Scientist: A phenylalanine on a target loop marks this site, beside strands that pair with the first strand of an 85-residue minibinder. The target is 2-amino-4-hydroxy-6-hydroxymethyldihydropteridine pyrophosphokinase from Desulfovibrionales.

Its sequence is: MGDGPVHLAEARAAVTALPGVGVAAMSSVYRTEPQGRKDQPWFANQVLALDCDGMTADALLGALLRIETELGRVRDPADRFGPRVIDLDLLLFGDEVRTAPCLTLPHPRMIERAFVLVPLCEIAPDLILPSGRSVKDLARALPHSVEGDRIFQ

The starting binder is: MRVIIYLPEFDMAKFRPFFEAAEDAPEEGVDAFKEAYSRGEMSEDDFKDFKDRFFKWLRVNAPDRDEAYRQAFARRFDEIFAARQ

Structure prediction before any mutation:
Amino acid sequence: MGDGPVHLAEARAAVTALPGVGVAAMSSVYRTEPQGRKDQPWFANQVLALDCDGMTADALLGALLRIETELGRVRDPADRFGPRVIDLDLLLFGDEVRTAPCLTLPHPRMIERAFVLVPLCEIAPDLILPSGRSVKDLARALPHSVEGDRIFQ
Amino acid sequence: MRVIIYLPEFDMAKFRPFFEAAEDAPEEGVDAFKEAYSRGEMSEDDFKDFKDRFFKWLRVNAPDRDEAYRQAFARRFDEIFAARQ
């Protein structure tokens, strides 16, 4: 259960193995407090910047969802809705703006989440969203604090 | 093309009964969530989290359905959210 960094490494390895995908940068691993059971280790999370060649946003999302399934937590009926699964969320695909329910870009909740903005600012501090908003300015405006690798919001 | 992805650990356990119902029929999962949400058992953050996870689940478990099918659920979620406002 406290294997978050190992599970993140497995997810990263699977992403790196996708054809046409290179990892351009990865954030530090950050931690957030579990909201449900407070007696478990803090949730690990990480942001990656990728360079994708020859792949659409839909194709990449499909590949990410297959990786989630292959990592096994959702596929075991006894554990598929467990307390510590790994998601692979698509936040941005170049400058694309999409509004479909199964594929919204930029991710609709990224600007509300310090656990996204802090690691994103680590690896892409000058990033401007399609809206024209600076990721750095968004992180600064959002109430939060960071102590070591822990993000409080 | 430059792409940003996010790799969180996430607690799915609170949504288990809704996803178990969705396995019988996706509409039943959403209806079960609506009942819990209407009773105040789920926060607005829980609503947003469940909605996100439901569309991911739908893409995996009903991949052959068209965009109109998915849009119908999006409208249903909008109705559920608005009813509690």

Colleague: All structures and outcomes here are computed predictions, not measurements. I give binder residues by position, while labels like F81, that phenylalanine, always mean the target.

Scientist: What comes of I to Y at position 4 with A to K at position 13?

Colleague: The strand isoleucine touches A49, L91, L92 and L120; the first helix's alanine makes backbone bonds with F81 and G82. The trial scores level with the start, which stays. Tyrosine adds I123, A124 and L127, but lysine hardly meets the loop, so the effects may cancel.

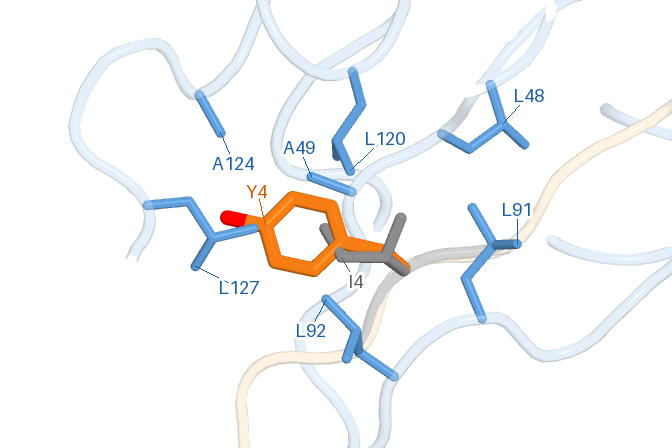
I to Y at position 4 near L120, A124 and L127, with the old side chain gray, the new orange and target residues blue. Each close-up shows one of several predicted models, with close polar atoms joined by dashes; the text counts only contacts that most of the models share.

Scientist: And R to Y at position 2?

Colleague: This strand arginine forms a salt bridge with D51. The change is predicted to diminish binding. Tyrosine keeps the backbone bond to G94, so the lost charge pair is the likely cost.

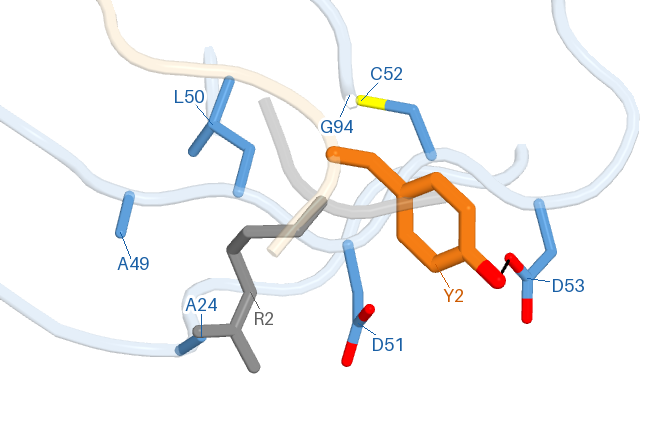
R to Y at position 2, near D51 and G94.

Scientist: What about M to W at position 1 with I to F at position 5?

Colleague: Methionine bonds to C52's backbone; isoleucine nestles among V15, L48, L50, L64 and L90. This scores far below the start. The C52 bond and the L64 and L90 contacts disappear, suggesting that one or both rings fit poorly along the strand.

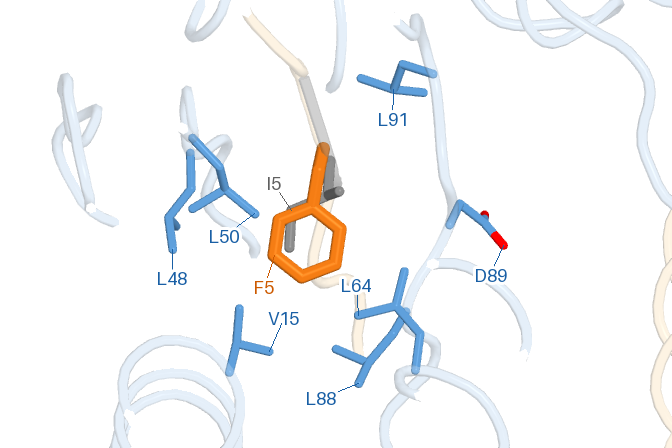
I to F at position 5, among V15, L48, L50 and L64.

Scientist: R to V at position 16, with K to T at position 48?

Colleague: The first helix's arginine lies against F81 and bonds to its backbone; the third helix's lysine touches R109. The pair is expected to reduce affinity. Threonine still reaches R109, but valine only grazes F81, perhaps loosening the hold on that loop.

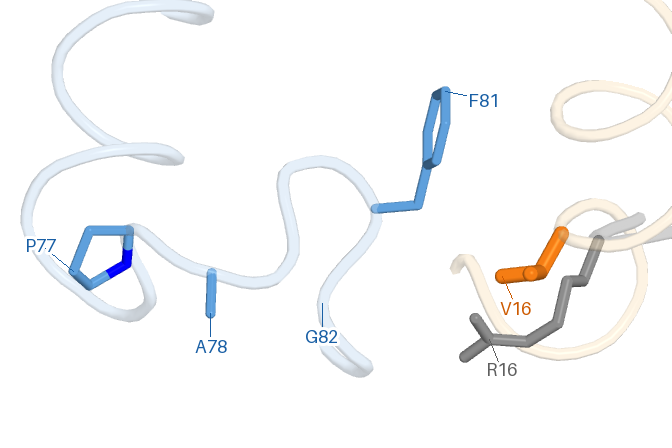
R to V at position 16, near F81 and G82.

Scientist: How about E to L at position 9 and M to I at position 12?

Colleague: The strand glutamate bonds to A44 and pairs with R84; the loop methionine touches F81 and V85. Together the changes are predicted to diminish binding greatly. Leucine merely contacts V85 and I86, and isoleucine finds no stable partner. Either loss could matter.

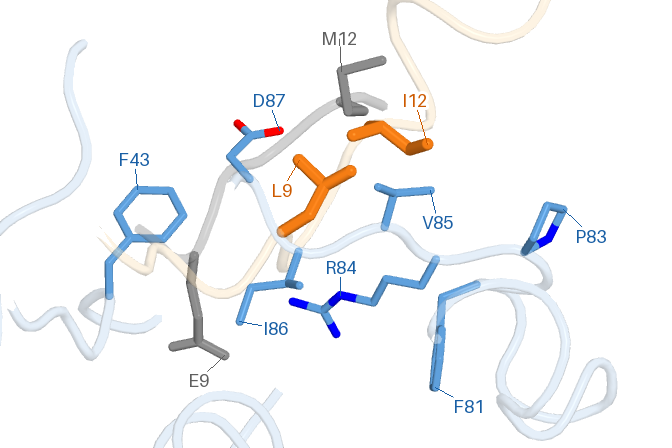
E to L at position 9 and M to I at position 12, near F81, R84 and V85.

Scientist: And I to F at position 4 with L to I at position 7?

Colleague: Isoleucine occupies the patch around L120, and leucine, further along the strand, touches A11 and L48. This scores above the start and becomes the best design so far. Phenylalanine extends to I123, A124 and L127, while the new isoleucine adds L8 and L88. Fuller hydrophobic packing at either position probably helps.

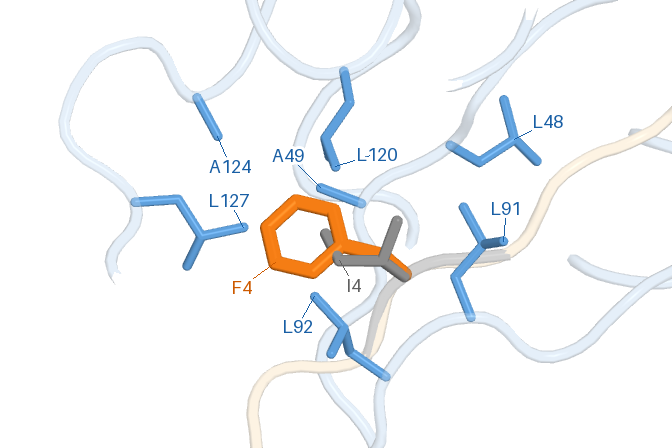
I to F at position 4, near L120, A124 and L127.

Scientist: From there, D to P at position 11 with K to R at position 48?

Colleague: The loop aspartate touches F43 and P83; lysine meets R109 and now pairs with E112. The changes are expected to reduce affinity. Proline keeps only F43, arginine only R109. The missing salt bridge or a shift in the loop's backbone bonds may be responsible.

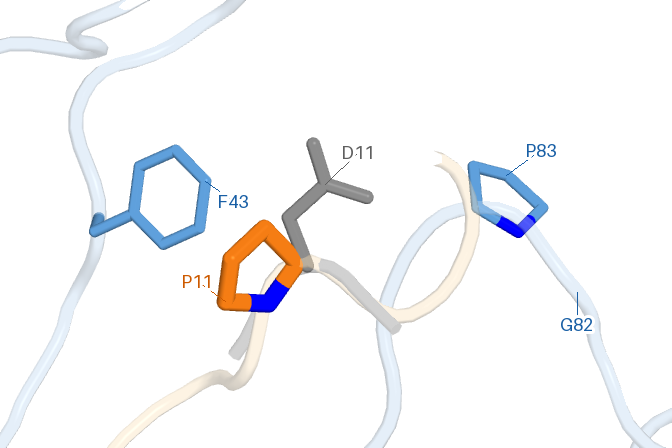
D to P at position 11, near F43 and P83.

Scientist: What about R to L at position 16 and R to K at position 59?

Colleague: The first arginine holds D79 and F81; the second, on the third helix, pairs with D58 and touches L61 and L65. This scores below the best design so far. Leucine has no lasting contact and lysine retains only L65, so both may contribute.

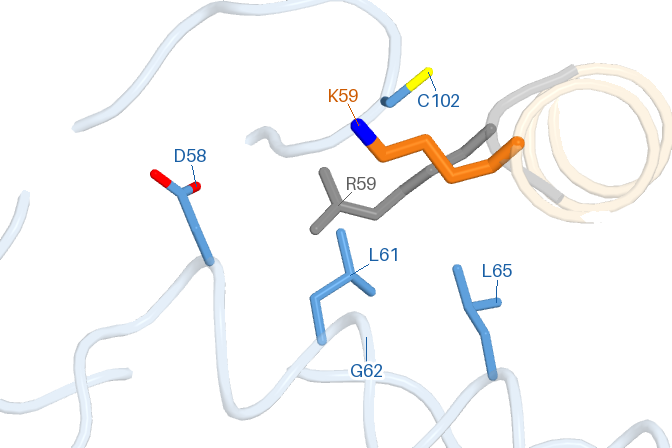
R to K at position 59, near D58, L61 and L65.

Scientist: And E to I at position 23?

Colleague: That first-helix glutamate pairs with R80. Replacing it is predicted to diminish binding. Isoleucine settles against nothing on the target, which suggests the salt bridge helps secure this loop.

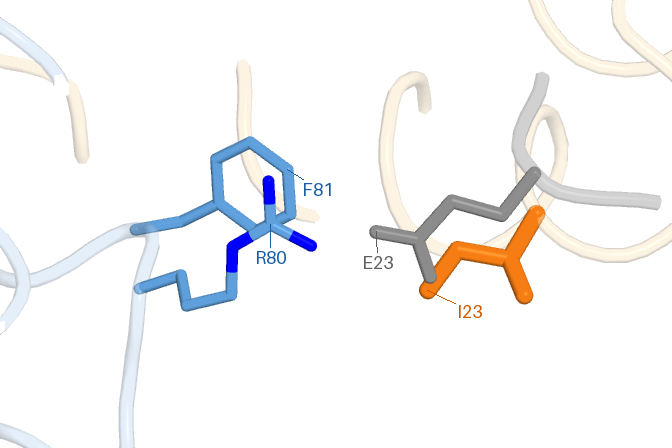
E to I at position 23, near R80 and F81.

Scientist: E to Y at position 9, plus E to V at position 67?

Colleague: Position 9 engages A44 and R84, while position 67, on the fourth helix, only brushes A100 and P101. The trial scores far below the best design so far. The binder cannot be placed reliably, so no contacts explain the drop.

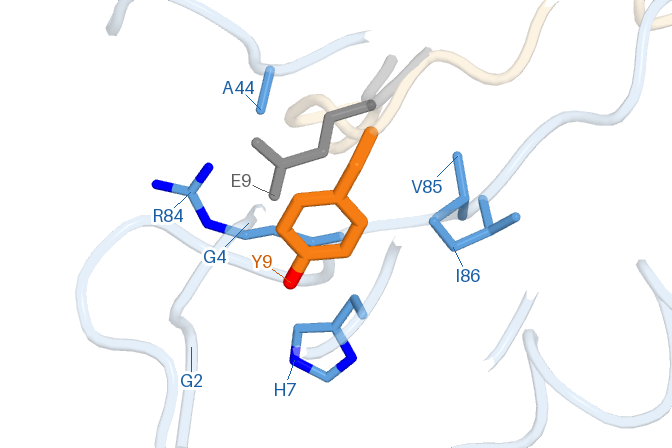
E to Y at position 9, near A44, R84 and I86.

Scientist: What follows from Y to H at position 6 and R to L at position 59?

Colleague: The strand tyrosine touches N45, V47, D89, L91, F115 and V116; arginine pairs with D58. These changes are predicted to boost binding, and both carry forward. Histidine hydrogen-bonds to N45 and F115's backbone, while leucine gives up D58 and rests against L61, L65 and C102. Each plausibly suits its surroundings, one partly polar and one greasy.

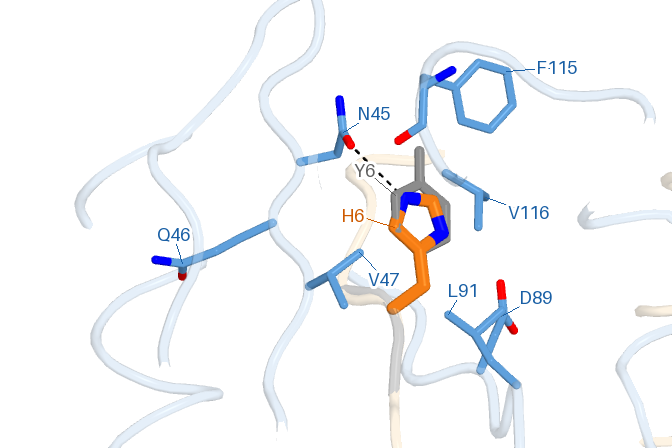
Y to H at position 6, near N45, D89 and F115.

Scientist: And P to G at position 8?

Colleague: This strand proline touches D87 and shares a backbone bond with it. Glycine is expected to enhance affinity and is kept. That bond remains, position 6 gains a hydrogen bond to D89, and position 7 reaches L8 and R12. Removing the rigid ring may let the strand settle.

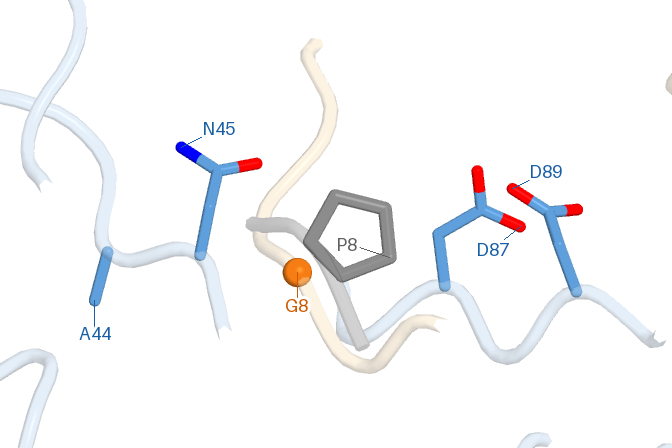
P to G at position 8, near N45, D87 and D89.

Scientist: How about F to R at position 4 with I to L at position 5?

Colleague: Both lie in hydrophobic patches, around L120 and L50 respectively. Predicted binding is about unchanged, so neither change is kept. Arginine loses I123, A124 and L127, though its long stem may cover the rest adequately. Leucine trades packing against L48 and L90 for L88 and D89.

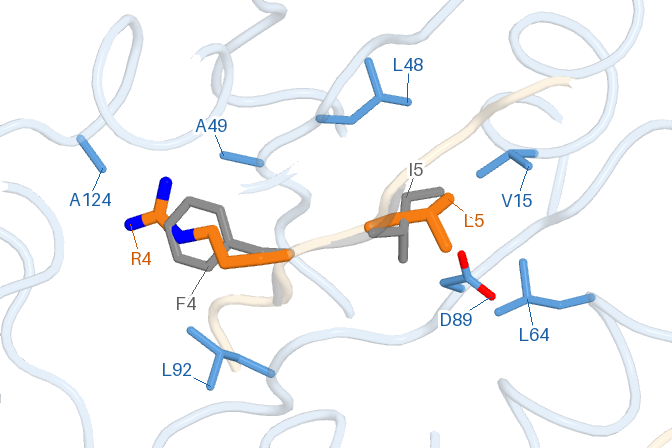
F to R at position 4 and I to L at position 5, near V15, A49 and L92.

Scientist: E to Q at position 9, with R to K at position 53?

Colleague: Glutamate engages F43, A44 and R84; the third helix's arginine pairs with E68 and D87. This scores level with the best design so far, which stays. Glutamine keeps F43 and one bond to A44, and lysine keeps D87. The R84 salt bridge therefore seems dispensable.

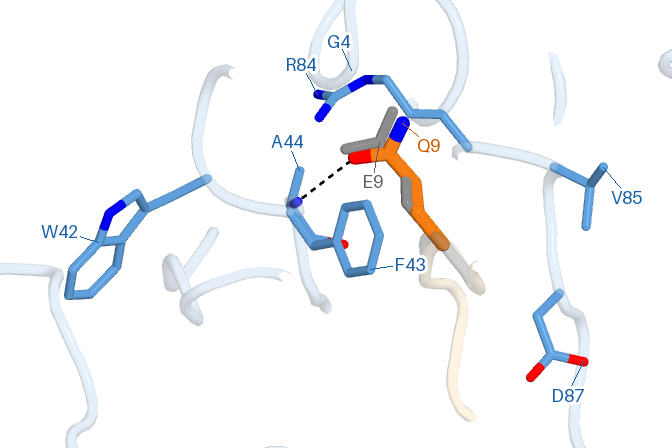
E to Q at position 9, near F43, A44 and R84.

Scientist: What about F to L at position 55 and L to F at position 59?

Colleague: On the third helix, phenylalanine covers P101 and C102, and leucine meets L61, L65 and C102. The swap is expected to reduce affinity sharply. Both lose C102, and position 59 trades L61 for G62, suggesting that shape matters as well as greasiness.

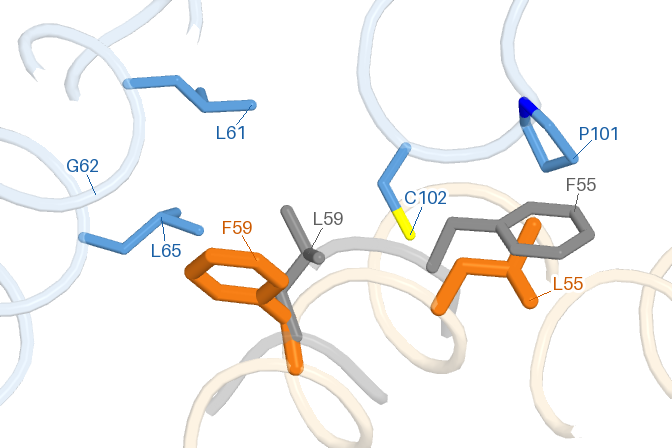
F to L at position 55 and L to F at position 59, near L65, P101 and C102.

Scientist: And M to L at position 1?

Colleague: Methionine touches F93 and G94 and bonds to C52's backbone. Expected affinity hardly moves, and methionine stays. Leucine reproduces those contacts, probably because it is similarly sized and hydrophobic.

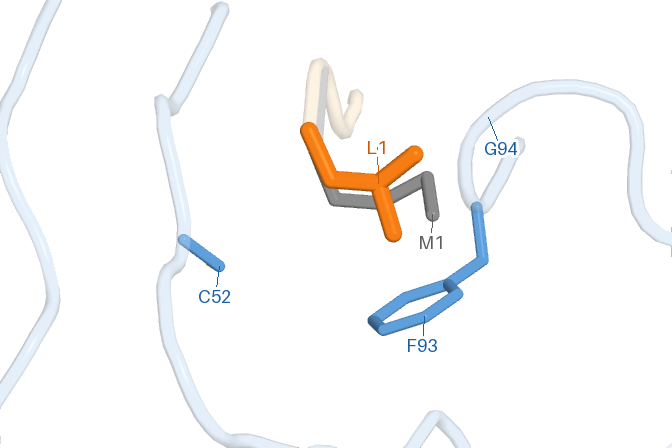
M to L at position 1, near C52, F93 and G94.

Scientist: What does H to R at position 6 do?

Colleague: Histidine bonds to N45 and D89 amid hydrophobic neighbours. Arginine leaves predicted binding much the same and is not adopted. It keeps the N45 bond and forms salt bridges with D87 and D89, perhaps offsetting lost contact with V47 and V116.

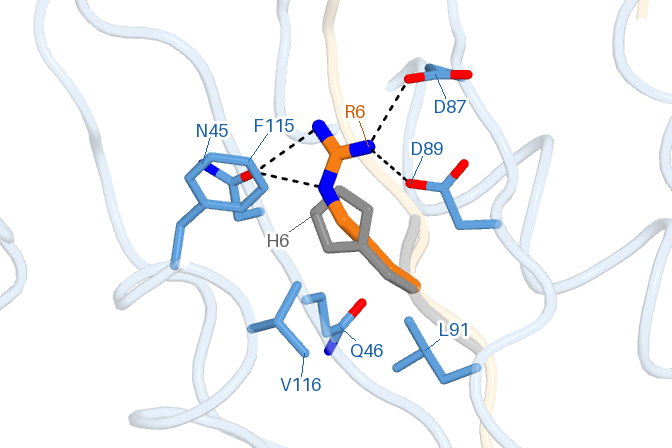
H to R at position 6, near N45, D87 and D89.

Scientist: And G to T at position 8 with F to V at position 55?

Colleague: Glycine makes only its backbone bond with D87; phenylalanine covers P101 and C102. This scores below the best design so far. Threonine adds bonds to A44 and N45, but position 6 loses its side-chain bond to D89 and position 10 its packing. Valine keeps both partners. Strand crowding or valine's smaller surface could be the cause.

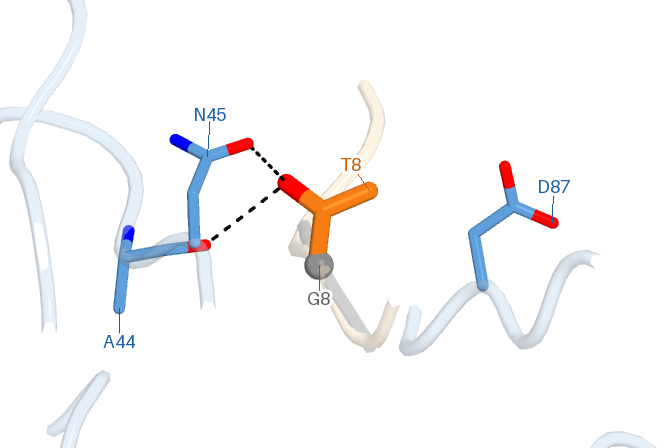
G to T at position 8, near A44, N45 and D87.

Scientist: Which design comes out best overall?

Colleague: The one carrying phenylalanine at position 4, histidine at 6, isoleucine at 7, glycine at 8 and leucine at 59. It scores far above the start, and its predicted interface is confident.

Its sequence is: MRVFIHIGEFDMAKFRPFFEAAEDAPEEGVDAFKEAYSRGEMSEDDFKDFKDRFFKWLLVNAPDRDEAYRQAFARRFDEIFAARQ

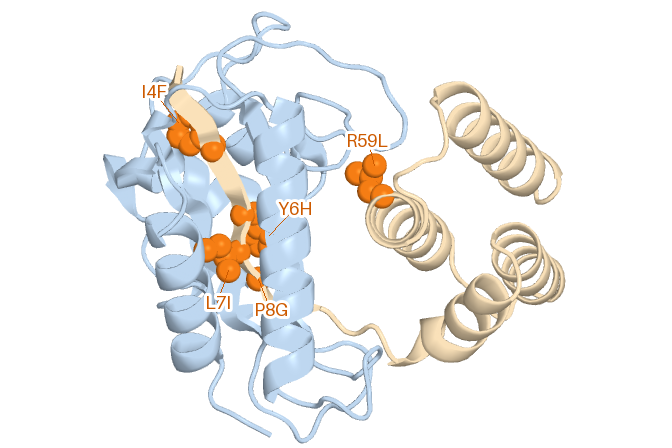
The whole final complex, with the target pale blue, the binder pale orange and side chains that differ from the start as orange spheres.

Scientist: So what does this target want from a binder?

Colleague: The predictions favor a first strand bonded to target backbone on both sides, with arginine at position 2 for D51, aliphatic residues at 1, 5 and 7, and glycine at 8. Phenylalanine fills the patch at position 4, though a ring seems optional. Position 6 suits a hydrogen-bond donor such as histidine or arginine, and position 9 glutamate or glutamine.

Beyond the strand, they favor methionine at position 12, arginine at 16 and glutamate at 23 against the F81 loop, and phenylalanine at 55 with leucine at 59 near C102. Acids at 49 and 52 face R109 and R113, and bases at 53 and 56 face E68 and D87, though these are largely untested.

They disfavor losing the salt bridges at positions 2 and 23. Less certainly, because those changes come in pairs, they also disfavor aromatic rings at 1, 5 and 59, hydrophobic residues at 9 and 16, proline at 11 and smaller side chains at 55.